The target is a putative transcriptional regulator from Desulfitobacteriaceae.

Target sequence: MEYISLVMHMNRVREAREEKGLTQKELSKLANVRQAQISLIENGLKPNISVPVAQRLAKALDKTMDYLFPY

Starting nanobody, numbered sequentially along the chain: QVQLVESGGGSVQAGGSLRLSCAASGSIYSFDYVGWFRQAPGKEREGVAALEISSGDGYYANSVKGRFTVSLDNAKNTVYLQMNSLKPEDTALYYCAALKDDESDTVDSDNLDYWGQGTQVTVSA

Here is the predicted structure of the unmutated complex.
């Protein structure tokens, strides 16, 4: 399973979600990612994220993975 | 399966400290994280700190970094959140949760997150 490191850089998941006017719960349903995980990701509380989860978030937020997870 | 019970909430003045406890009945070692979340009225519940079970490493939201510390007491099967230099904006209902990472492979398994009932923290100016 390939993973993206979140330790070194802030991600833009919260910024993108708020731009679309979505709550964390709404994004959770749209991306099929549990709400608690979205909260962990947005707040920098986990060291990495799997590529499939990152892809689902990017699709749901209409962004590229490179935009959401720079570096 | 695990049950989680938070305790240690209360009222303090700004600058004060509290230590929250998350006592687990059952093993937490099948989970990836024990997270601390808080919810203020009118807001979504947000994560503030997490303990990665495999490493023992703690992670913190920017709003609490340097003020909050998460730790595990294995003998008591209890996760603590030490909260120092408390501010009125820290006022919230605080929850702990035992969490598995999202299932992202070919099996769609929404593993159950296990949540406590919450403990109130109130910080007055």
């Amino acid at each position: 399973m390939e993973y993206i490191s979140l330790v070194m850089h802030m991600n833009r998941v919260r910024e993108a979600r708020e731009e679309k006017g979505l709550t964390q719960k709404e994004l959770s349903k749209l991306a099929n990612v549990r709400q608690a995980q979205i909260s962990l990701i947005e707040n920098g509380l986990k060291p990495n994220i799997s590529v499939p989860v990152a892809q689902r978030l990017a699709k749901a937020l209409d962004k590229t993975m490179d935009y959401l997870f720079p570096y | 399966q695990v049950q989680l019970v938070e305790s240690g909430g209360g009222s303090v003045q700004a600058g004060g400290s509290l230590r929250l406890s998350c006592a687990a009945s059952g093993s937490i070692y099948s989970f990836d994280y024990v997270g601390w979340f808080r919810q203020a009225p009118g807001k979504e519940r947000e994560g503030v700190a997490a303990l990665e079970i495999s490493s023992g490493d703690g992670y913190y939201a920017n709003s609490v970094k340097g003020r909050f510390t998460v730790s595990l007491d294995n003998a008591k099967n209890t996760v603590y959140l030490q909260m120092n230099s408390l501010k009125p904006e820290d006022t919230a209902l605080y929850y702990c949760a035992a969490l598995k990472d999202d299932e992202s492979d070919t099996v769609d398994s929404d593993n159950l997150d296990y949540w406590g009932q919450g403990t109130q923290v109130t910080v007055s100016a």

All structures and effects on binding described here are computed predictions, not laboratory measurements.

## Variant 1: positions 107 and 111

The binder receives proline in place of both Val107 and Asn111 in CDR3. Val107 has no lasting contact with the target, and Asn111 only grazes target Arg34.

The modelled interaction gets stronger, and this variant becomes the template, the design on which further substitutions are made. Neither proline engages the target, but binder Asp102 gains a salt bridge to target Arg34, Leu112 packs against the same arginine, and Ala61 meets target Asn43. Proline restricts the backbone, so the pair may hold the loop in a useful shape.

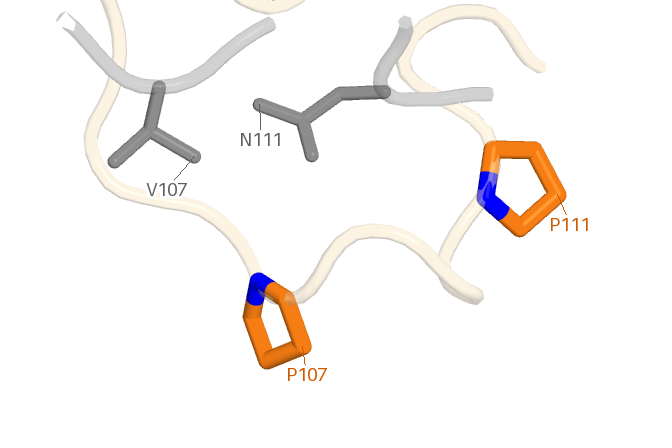
Prolines replace Val107 and Asn111, with the old binder overlaid on the new pose; old side chains are gray, new ones orange, and target residues, blue in close-ups, are too distant to appear. In every panel, a dashed line is a polar contact in that particular model; the text goes by what most predictions agree on, which may be fewer bonds.

## Variant 2: positions 33, 100 and 102

Glycine goes in place of Tyr33, valine in place of Lys100 and tyrosine in place of Asp102. In the template, Tyr33 rests on target Lys46 and Pro47, the Lys100 backbone hydrogen-bonds to target Arg34 and Gln37, and Asp102 pairs with that arginine.

Predicted binding is much weaker, and the template is kept. The binder cannot be placed reliably, so there are no new contacts to interpret. Removing an aromatic contact and a charge pair together is a plausible cause.

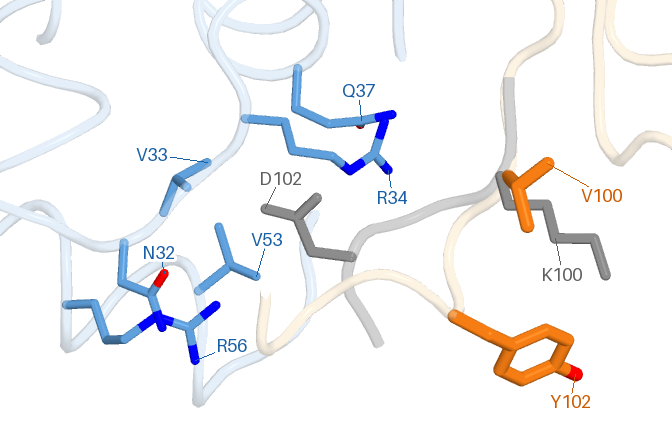
Tyr102 and Val100, overlaid on the earlier pose, near target Arg34, Gln37 and Arg56.

## Variant 3: positions 52, 102 and 103

This variant has tyrosine in place of Glu52, glutamate in place of Asp102 and aspartate in place of Glu103. Glu52 only brushes target Pro47, while Asp102 and Glu103 form salt bridges with target Arg34 and Arg56, respectively.

It is a better predicted binder and becomes the template. Tyr52 lies against target Pro47 and hydrogen-bonds to the backbone of target Leu45. Glu102 keeps the salt bridge, bonds to the Arg34 backbone and packs against target Val33, Arg34, Gln37 and Val53, while Asp103 makes only glancing contacts. The longer reach at 102 and the ring at 52 may both contribute.

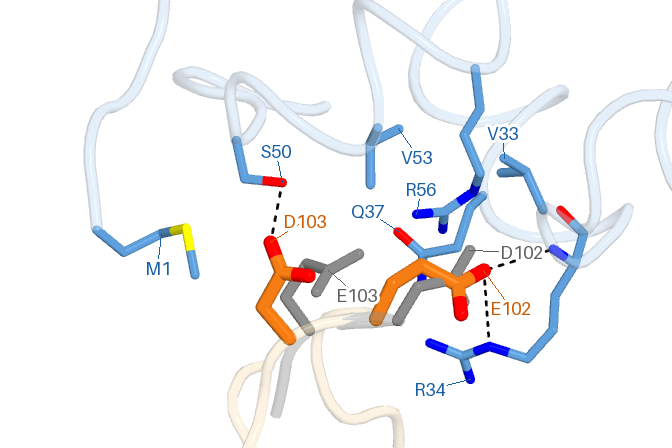
The Glu102 and Asp103 substitutions among target Val33, Arg34, Gln37, Val53 and Arg56.

## Variant 4: positions 104 and 111

Glycine is put in place of Ser104 and aspartate in place of Pro111. Neither old residue touches the target consistently.

The modelled interaction gets weaker, and both substitutions are dropped. The Gly104 backbone bonds to target Arg56, and Asp111 finds no partner. Binder Arg45 and Leu112 lose their backbone hydrogen bonds to target Gln35 and Arg34. Both substitutions allow more backbone freedom, which may unsettle the loop.

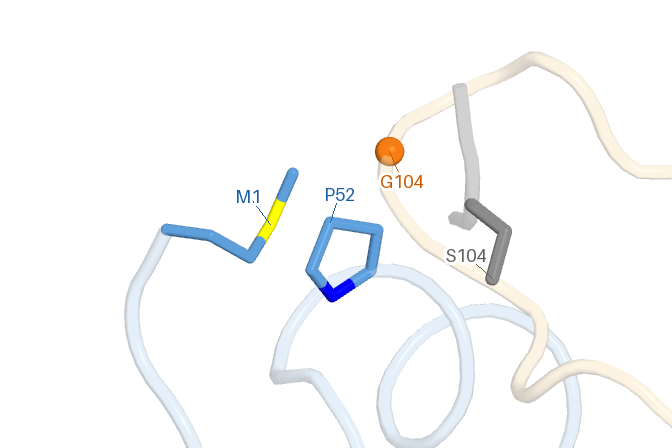
Glycine in place of Ser104 near target Met1 and Pro52, with the old binder overlaid on the new pose.

## Variant 5: positions 33, 50 and 101

The binder takes arginine in place of Tyr33, isoleucine in place of Ala50 and tyrosine in place of Asp101. Tyr33 now hydrogen-bonds to target Gln37 and Lys46 and touches target Leu40. Ala50 grazes target Leu45, and Asp101 pairs with target Lys46.

The result is a far poorer predicted binder, so the template stays. Ile50 packs against target Leu40 and Leu45, and the Tyr101 backbone bonds to target Arg34. Arg33, however, brings a positive charge close to target Arg34 and Lys46, and repulsion may outweigh those gains.

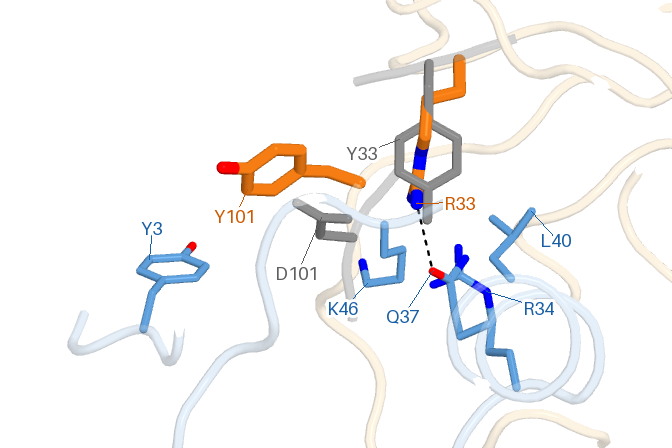
The Arg33 and Tyr101 substitutions near target Arg34, Gln37, Leu40 and Lys46.

## Variant 6: positions 33 and 101

Serine goes in place of Tyr33 and glutamine in place of Asp101. Both old residues contact target Lys46, and the tyrosine also reaches target Gln37 and Leu40.

Predicted binding is stronger, making this the template. Ser33 has no regular partner, but Gln101 hydrogen-bonds to target Tyr3 and, through its backbone, to target Arg34. Binder Asp32 takes over the salt bridge to Lys46, and Tyr52 adds packing against target Leu45. Removing the bulky ring may let neighboring residues settle, although its effect cannot be separated from that of the glutamine.

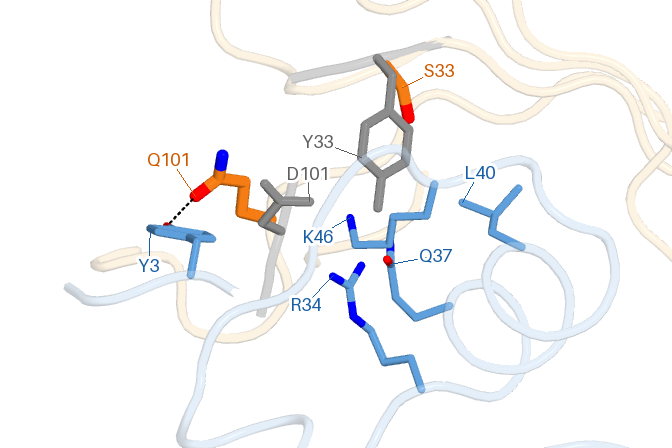
The Gln101 and Ser33 substitutions with target Tyr3, Arg34, Gln37 and Lys46.

## Variant 7: positions 52 and 113

Here tryptophan stands in place of Tyr52 and tyrosine in place of Asp113. Tyr52 lies against target Leu45 and Pro47, and Asp113 forms a salt bridge with target Arg34.

This is a poorer predicted binder and is set aside. Trp52 preserves the hydrogen bond to the Leu45 backbone, while Tyr113 packs against target Arg34 and Ala36 without supplying a charge. The loss of that salt bridge, and of backbone bonds from binder Lys100 and Gln101 to Arg34, probably contributes.

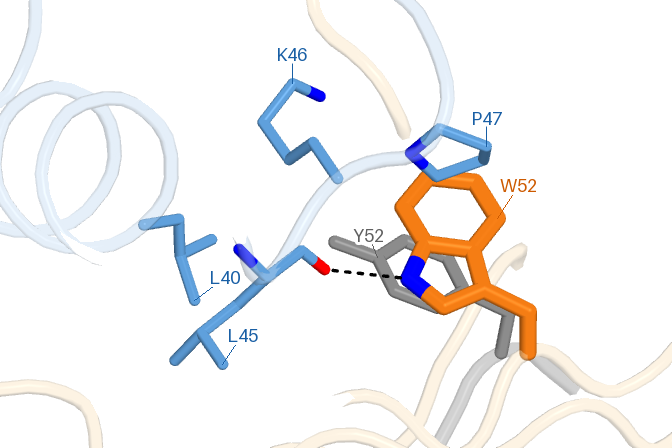
Tryptophan in place of Tyr52 beside target Leu45, Lys46 and Pro47.

## Variant 8: positions 100, 102 and 113

The substitutions are arginine in place of Lys100, aspartate in place of Glu102 and alanine in place of Asp113. All three old residues hold target Arg34, the lysine through its backbone and the acids through salt bridges.

Predicted binding is weaker, and the template stands. The Arg100 backbone bonds to target Gln37 instead, Asp102 rests against target Gln37 and Val53, and Ala113 makes no lasting contact. None of them now engages Arg34, which likely explains the decline.

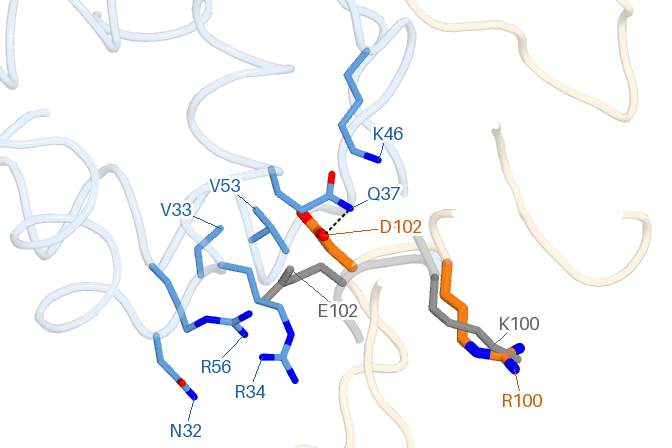
The Asp102 and Arg100 substitutions near target Arg34, Gln37 and Val53.

## Variant 9: positions 52, 101 and 113

Glutamate returns in place of Tyr52 and aspartate in place of Gln101, with alanine in place of Asp113. Tyr52 covers target Leu45 and Pro47, Gln101 bonds to target Tyr3 and Arg34, and Asp113 pairs with that arginine.

The modelled interaction gets much weaker, and the variant is discarded. Asp101 regains its salt bridge to target Lys46, but binder Asp32 loses its own. Glu52 and Ala113 only skim the target, so the cost may come from loosening two patches at once.

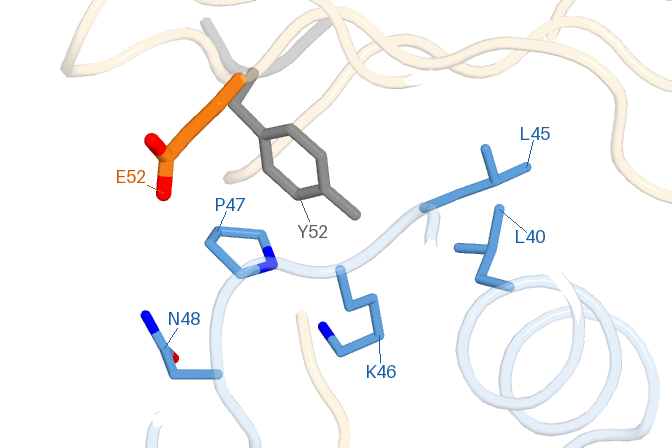
Glutamate in place of Tyr52 near target Leu45, Pro47 and Asn48.

## Variant 10: positions 52 and 99

Serine is put in place of Tyr52, which contacts target Leu45 and Pro47, and proline in place of Leu99, which touches target Ala36.

Predicted binding is far weaker, and neither is kept. Ser52 has no stable contact, Pro99 meets target Gln37, and the binder shifts on the target. Binder Lys100 and Gln101 lose their backbone bonds to target Arg34, suggesting that proline distorts the start of CDR3.

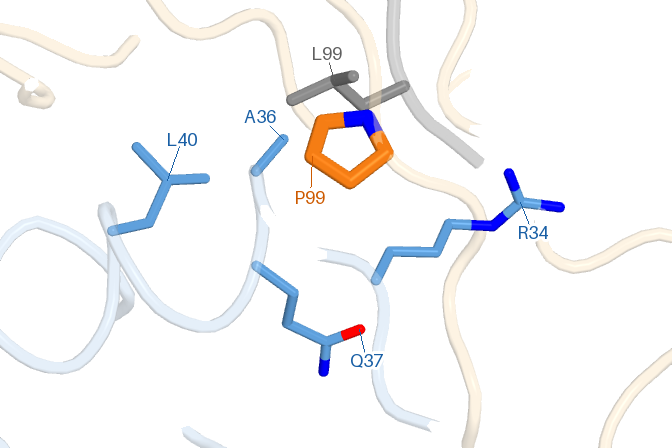
Proline in place of Leu99 with target Arg34, Ala36, Gln37 and Leu40.

## Variant 11: positions 59, 102 and 103

This variant carries leucine in place of Tyr59, tryptophan in place of Glu102 and tyrosine in place of Asp103. Tyr59 rests on target Leu45 and Pro47, and in this template the two acids pair with target Arg34 and Arg56.

The modelled interaction gets weaker, leaving the template unchanged. Leu59 retains the tyrosine's partners, Tyr103 packs against target Tyr3, Ser50 and Val53, and binder Asp105 picks up Arg56. Trp102 makes only faint contacts, so the lost grip on Arg34 is the likeliest cause.

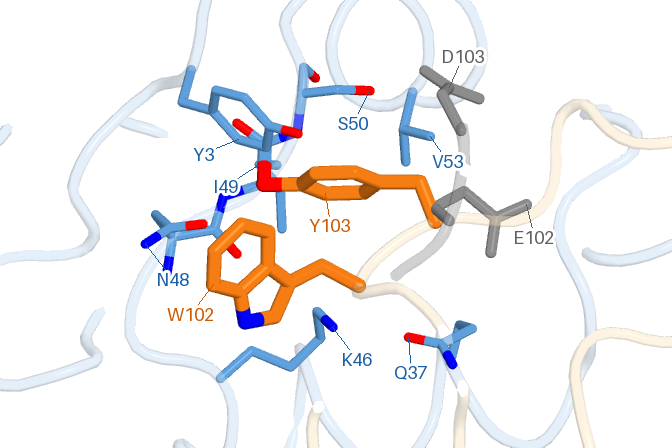
Trp102 and Tyr103 near target Tyr3, Gln37, Ser50 and Val53, with the old binder overlaid on the new pose.

## Variant 12: positions 102 and 113

Glutamine goes in place of Glu102 and leucine in place of Asp113. Both acids form salt bridges with target Arg34.

The variant is a much poorer predicted binder and is not retained. Gln102 hydrogen-bonds to the target backbone at Asn32 and Arg34, Leu113 makes only slight contact, and the binder changes position. Glutamine keeps roughly the shape of glutamate, so the result points to charge, though neither substitution is tested alone.

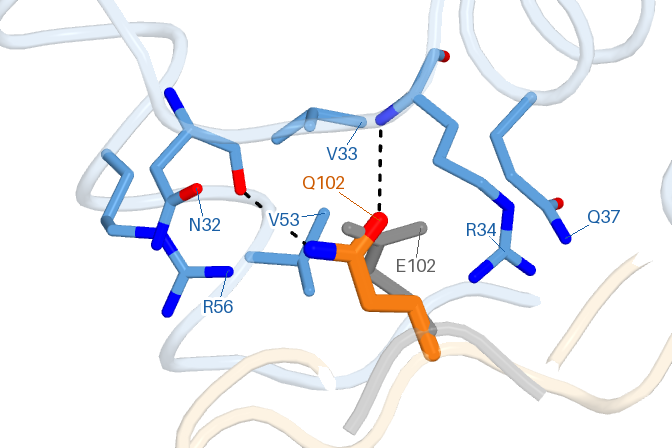
Glutamine in place of Glu102 beside target Asn32, Val33 and Arg34.

## Variant 13: positions 99, 100 and 101

The binder receives phenylalanine in place of Leu99 and arginine in place of both Lys100 and Gln101. Leu99 touches target Ala36, the other two make backbone bonds to target Arg34, and Gln101 also bonds to target Tyr3.

Predicted binding is about the same, and the template stays. Phe99 covers target Ala36 and Leu40, while the new arginines make little contact and binder Asp32 loses its salt bridge. Added nonpolar packing may offset the lost polar contacts.

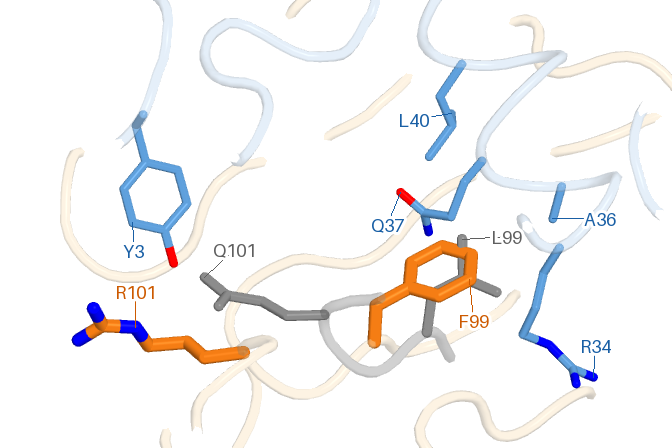
The Phe99 and Arg101 substitutions with target Tyr3, Arg34, Ala36 and Leu40.

## Variant 14: positions 52 and 99

Phenylalanine stands in place of Tyr52 and arginine in place of Leu99. The tyrosine contacts target Leu45 and Pro47, and the leucine target Ala36.

The modelled interaction gets far weaker, and both are dropped. No dependable binding arrangement emerges, so contacts cannot explain the result. A charged arginine plausibly suits the nonpolar surface around Ala36 poorly.

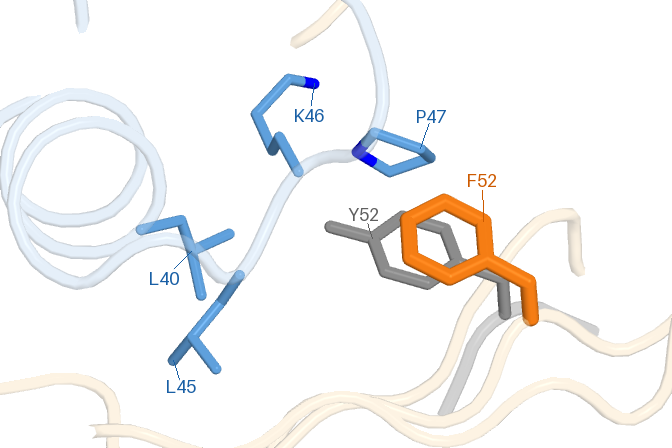
Phenylalanine in place of Tyr52, shown with target Leu45, Lys46 and Pro47.

## Variant 15: positions 52 and 100

Proline goes in place of Tyr52, which lies on target Leu45 and Pro47, and methionine in place of Lys100, whose backbone bonds to target Arg34.

The modelled interaction is essentially unchanged, and the template is kept. Pro52 of the binder still packs against target Pro47 but lacks the hydrogen bond to Leu45. The Met100 backbone bonds to target Arg34 and Gln37, and binder Gln101 and Asp103 gain bonds to target Lys46 and Ser50. The tyrosine thus appears replaceable, perhaps because other contacts compensate.

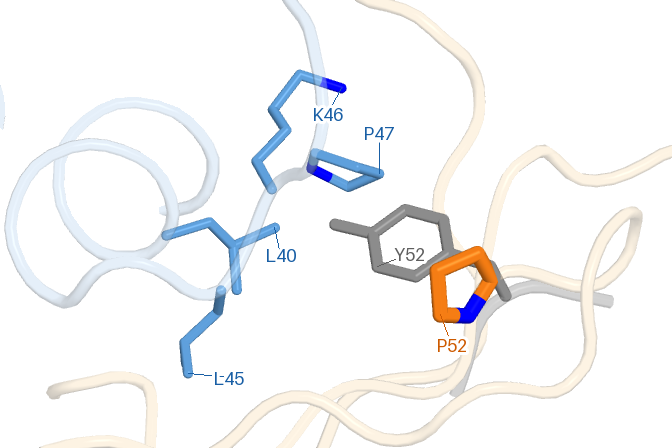
Proline in place of Tyr52 near target Leu45 and Pro47.

## Variant 16: positions 99 and 103

The substitutions are proline in place of Leu99, which touches target Ala36, and glutamine in place of Asp103, which pairs with target Arg56.

Predicted binding is much weaker, so the template stands. Pro99 contacts target Ala36, Gln37 and Leu40, while Gln103 has no stable partner. As in variant 10, the binder shifts and its residues 100 and 101 lose their backbone bonds to target Arg34, which casts further suspicion on the proline.

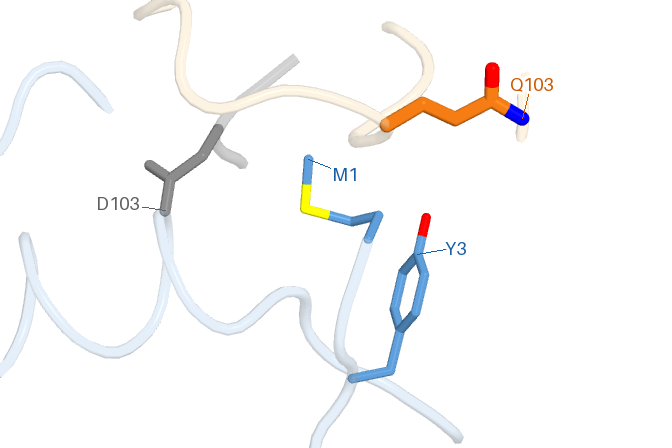
Glutamine in place of Asp103 near target Met1 and Tyr3, with the old binder overlaid on the new pose.

## Variant 17: positions 32, 52 and 103

Asparagine is put in place of both Asp32 and Asp103, and lysine in place of Tyr52. The acids pair with target Lys46 and Arg56, and the tyrosine contacts target Leu45 and Pro47.

This is a poorer predicted binder and is not adopted. Asn32 only grazes Lys46, Asn103 moves against target Met1, and Lys52 keeps just the Pro47 contact. Losing salt bridges while adding positive charge near a basic surface probably accounts for the decline.

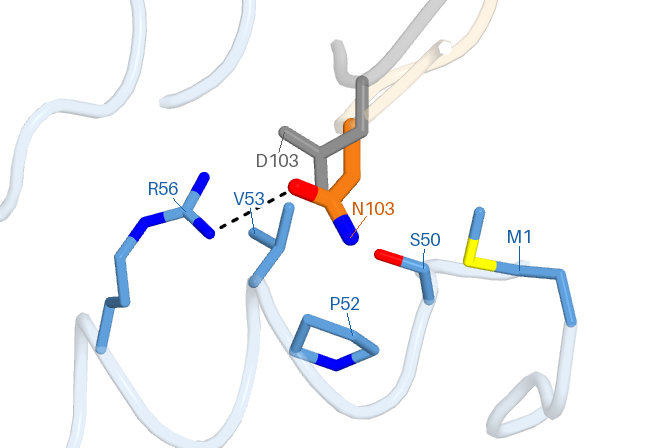
Asparagine in place of Asp103 near target Met1, Ser50 and Arg56.

## The resulting design

The best design overall is variant 6, a far better predicted binder than the starting nanobody. It carries Ser33, Tyr52, Gln101, Glu102, Asp103, Pro107 and Pro111.

Final sequence: QVQLVESGGGSVQAGGSLRLSCAASGSIYSFDSVGWFRQAPGKEREGVAALYISSGDGYYANSVKGRFTVSLDNAKNTVYLQMNSLKPEDTALYYCAALKQEDSDTPDSDPLDYWGQGTQVTVSA

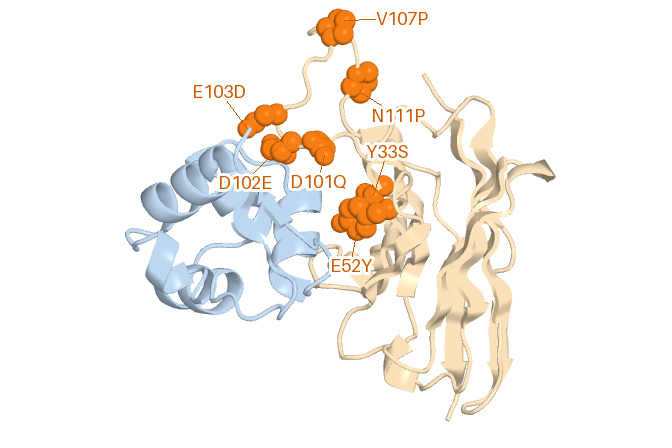
The whole final complex, with the target pale blue, the binder pale orange and side chains that differ from the start as orange spheres.

## What the predictions favor

The predictions favor acidic side chains facing the target's basic residues, above all Arg34. Binder Glu102 and Asp113 pair with it, while the backbones of Lys100, Gln101 and Leu112 add hydrogen bonds. Glutamate seems to suit position 102 better than the shorter aspartate. Binder Asp32 and Asp103 supply further salt bridges to target Lys46 and Arg56, though these appear more dispensable.

Nonpolar packing completes the interface. Binder Phe37, Leu99 and Trp115 gather around target Ala36, and Tyr52 and Tyr59 cover target Leu45 and Pro47, with framework Glu44 and Gly47 adding hydrogen bonds. Phenylalanine at 99 and proline at 52 are tolerated in the combinations tried. Serine at 33 with glutamine at 101 is favored, as is the proline pair at 107 and 111.

The predictions argue against removing the acids at 102 and 113, placing arginine at 33, putting proline or arginine at 99, and loosening CDR3. Because every variant combines substitutions, these preferences for single positions remain inferences.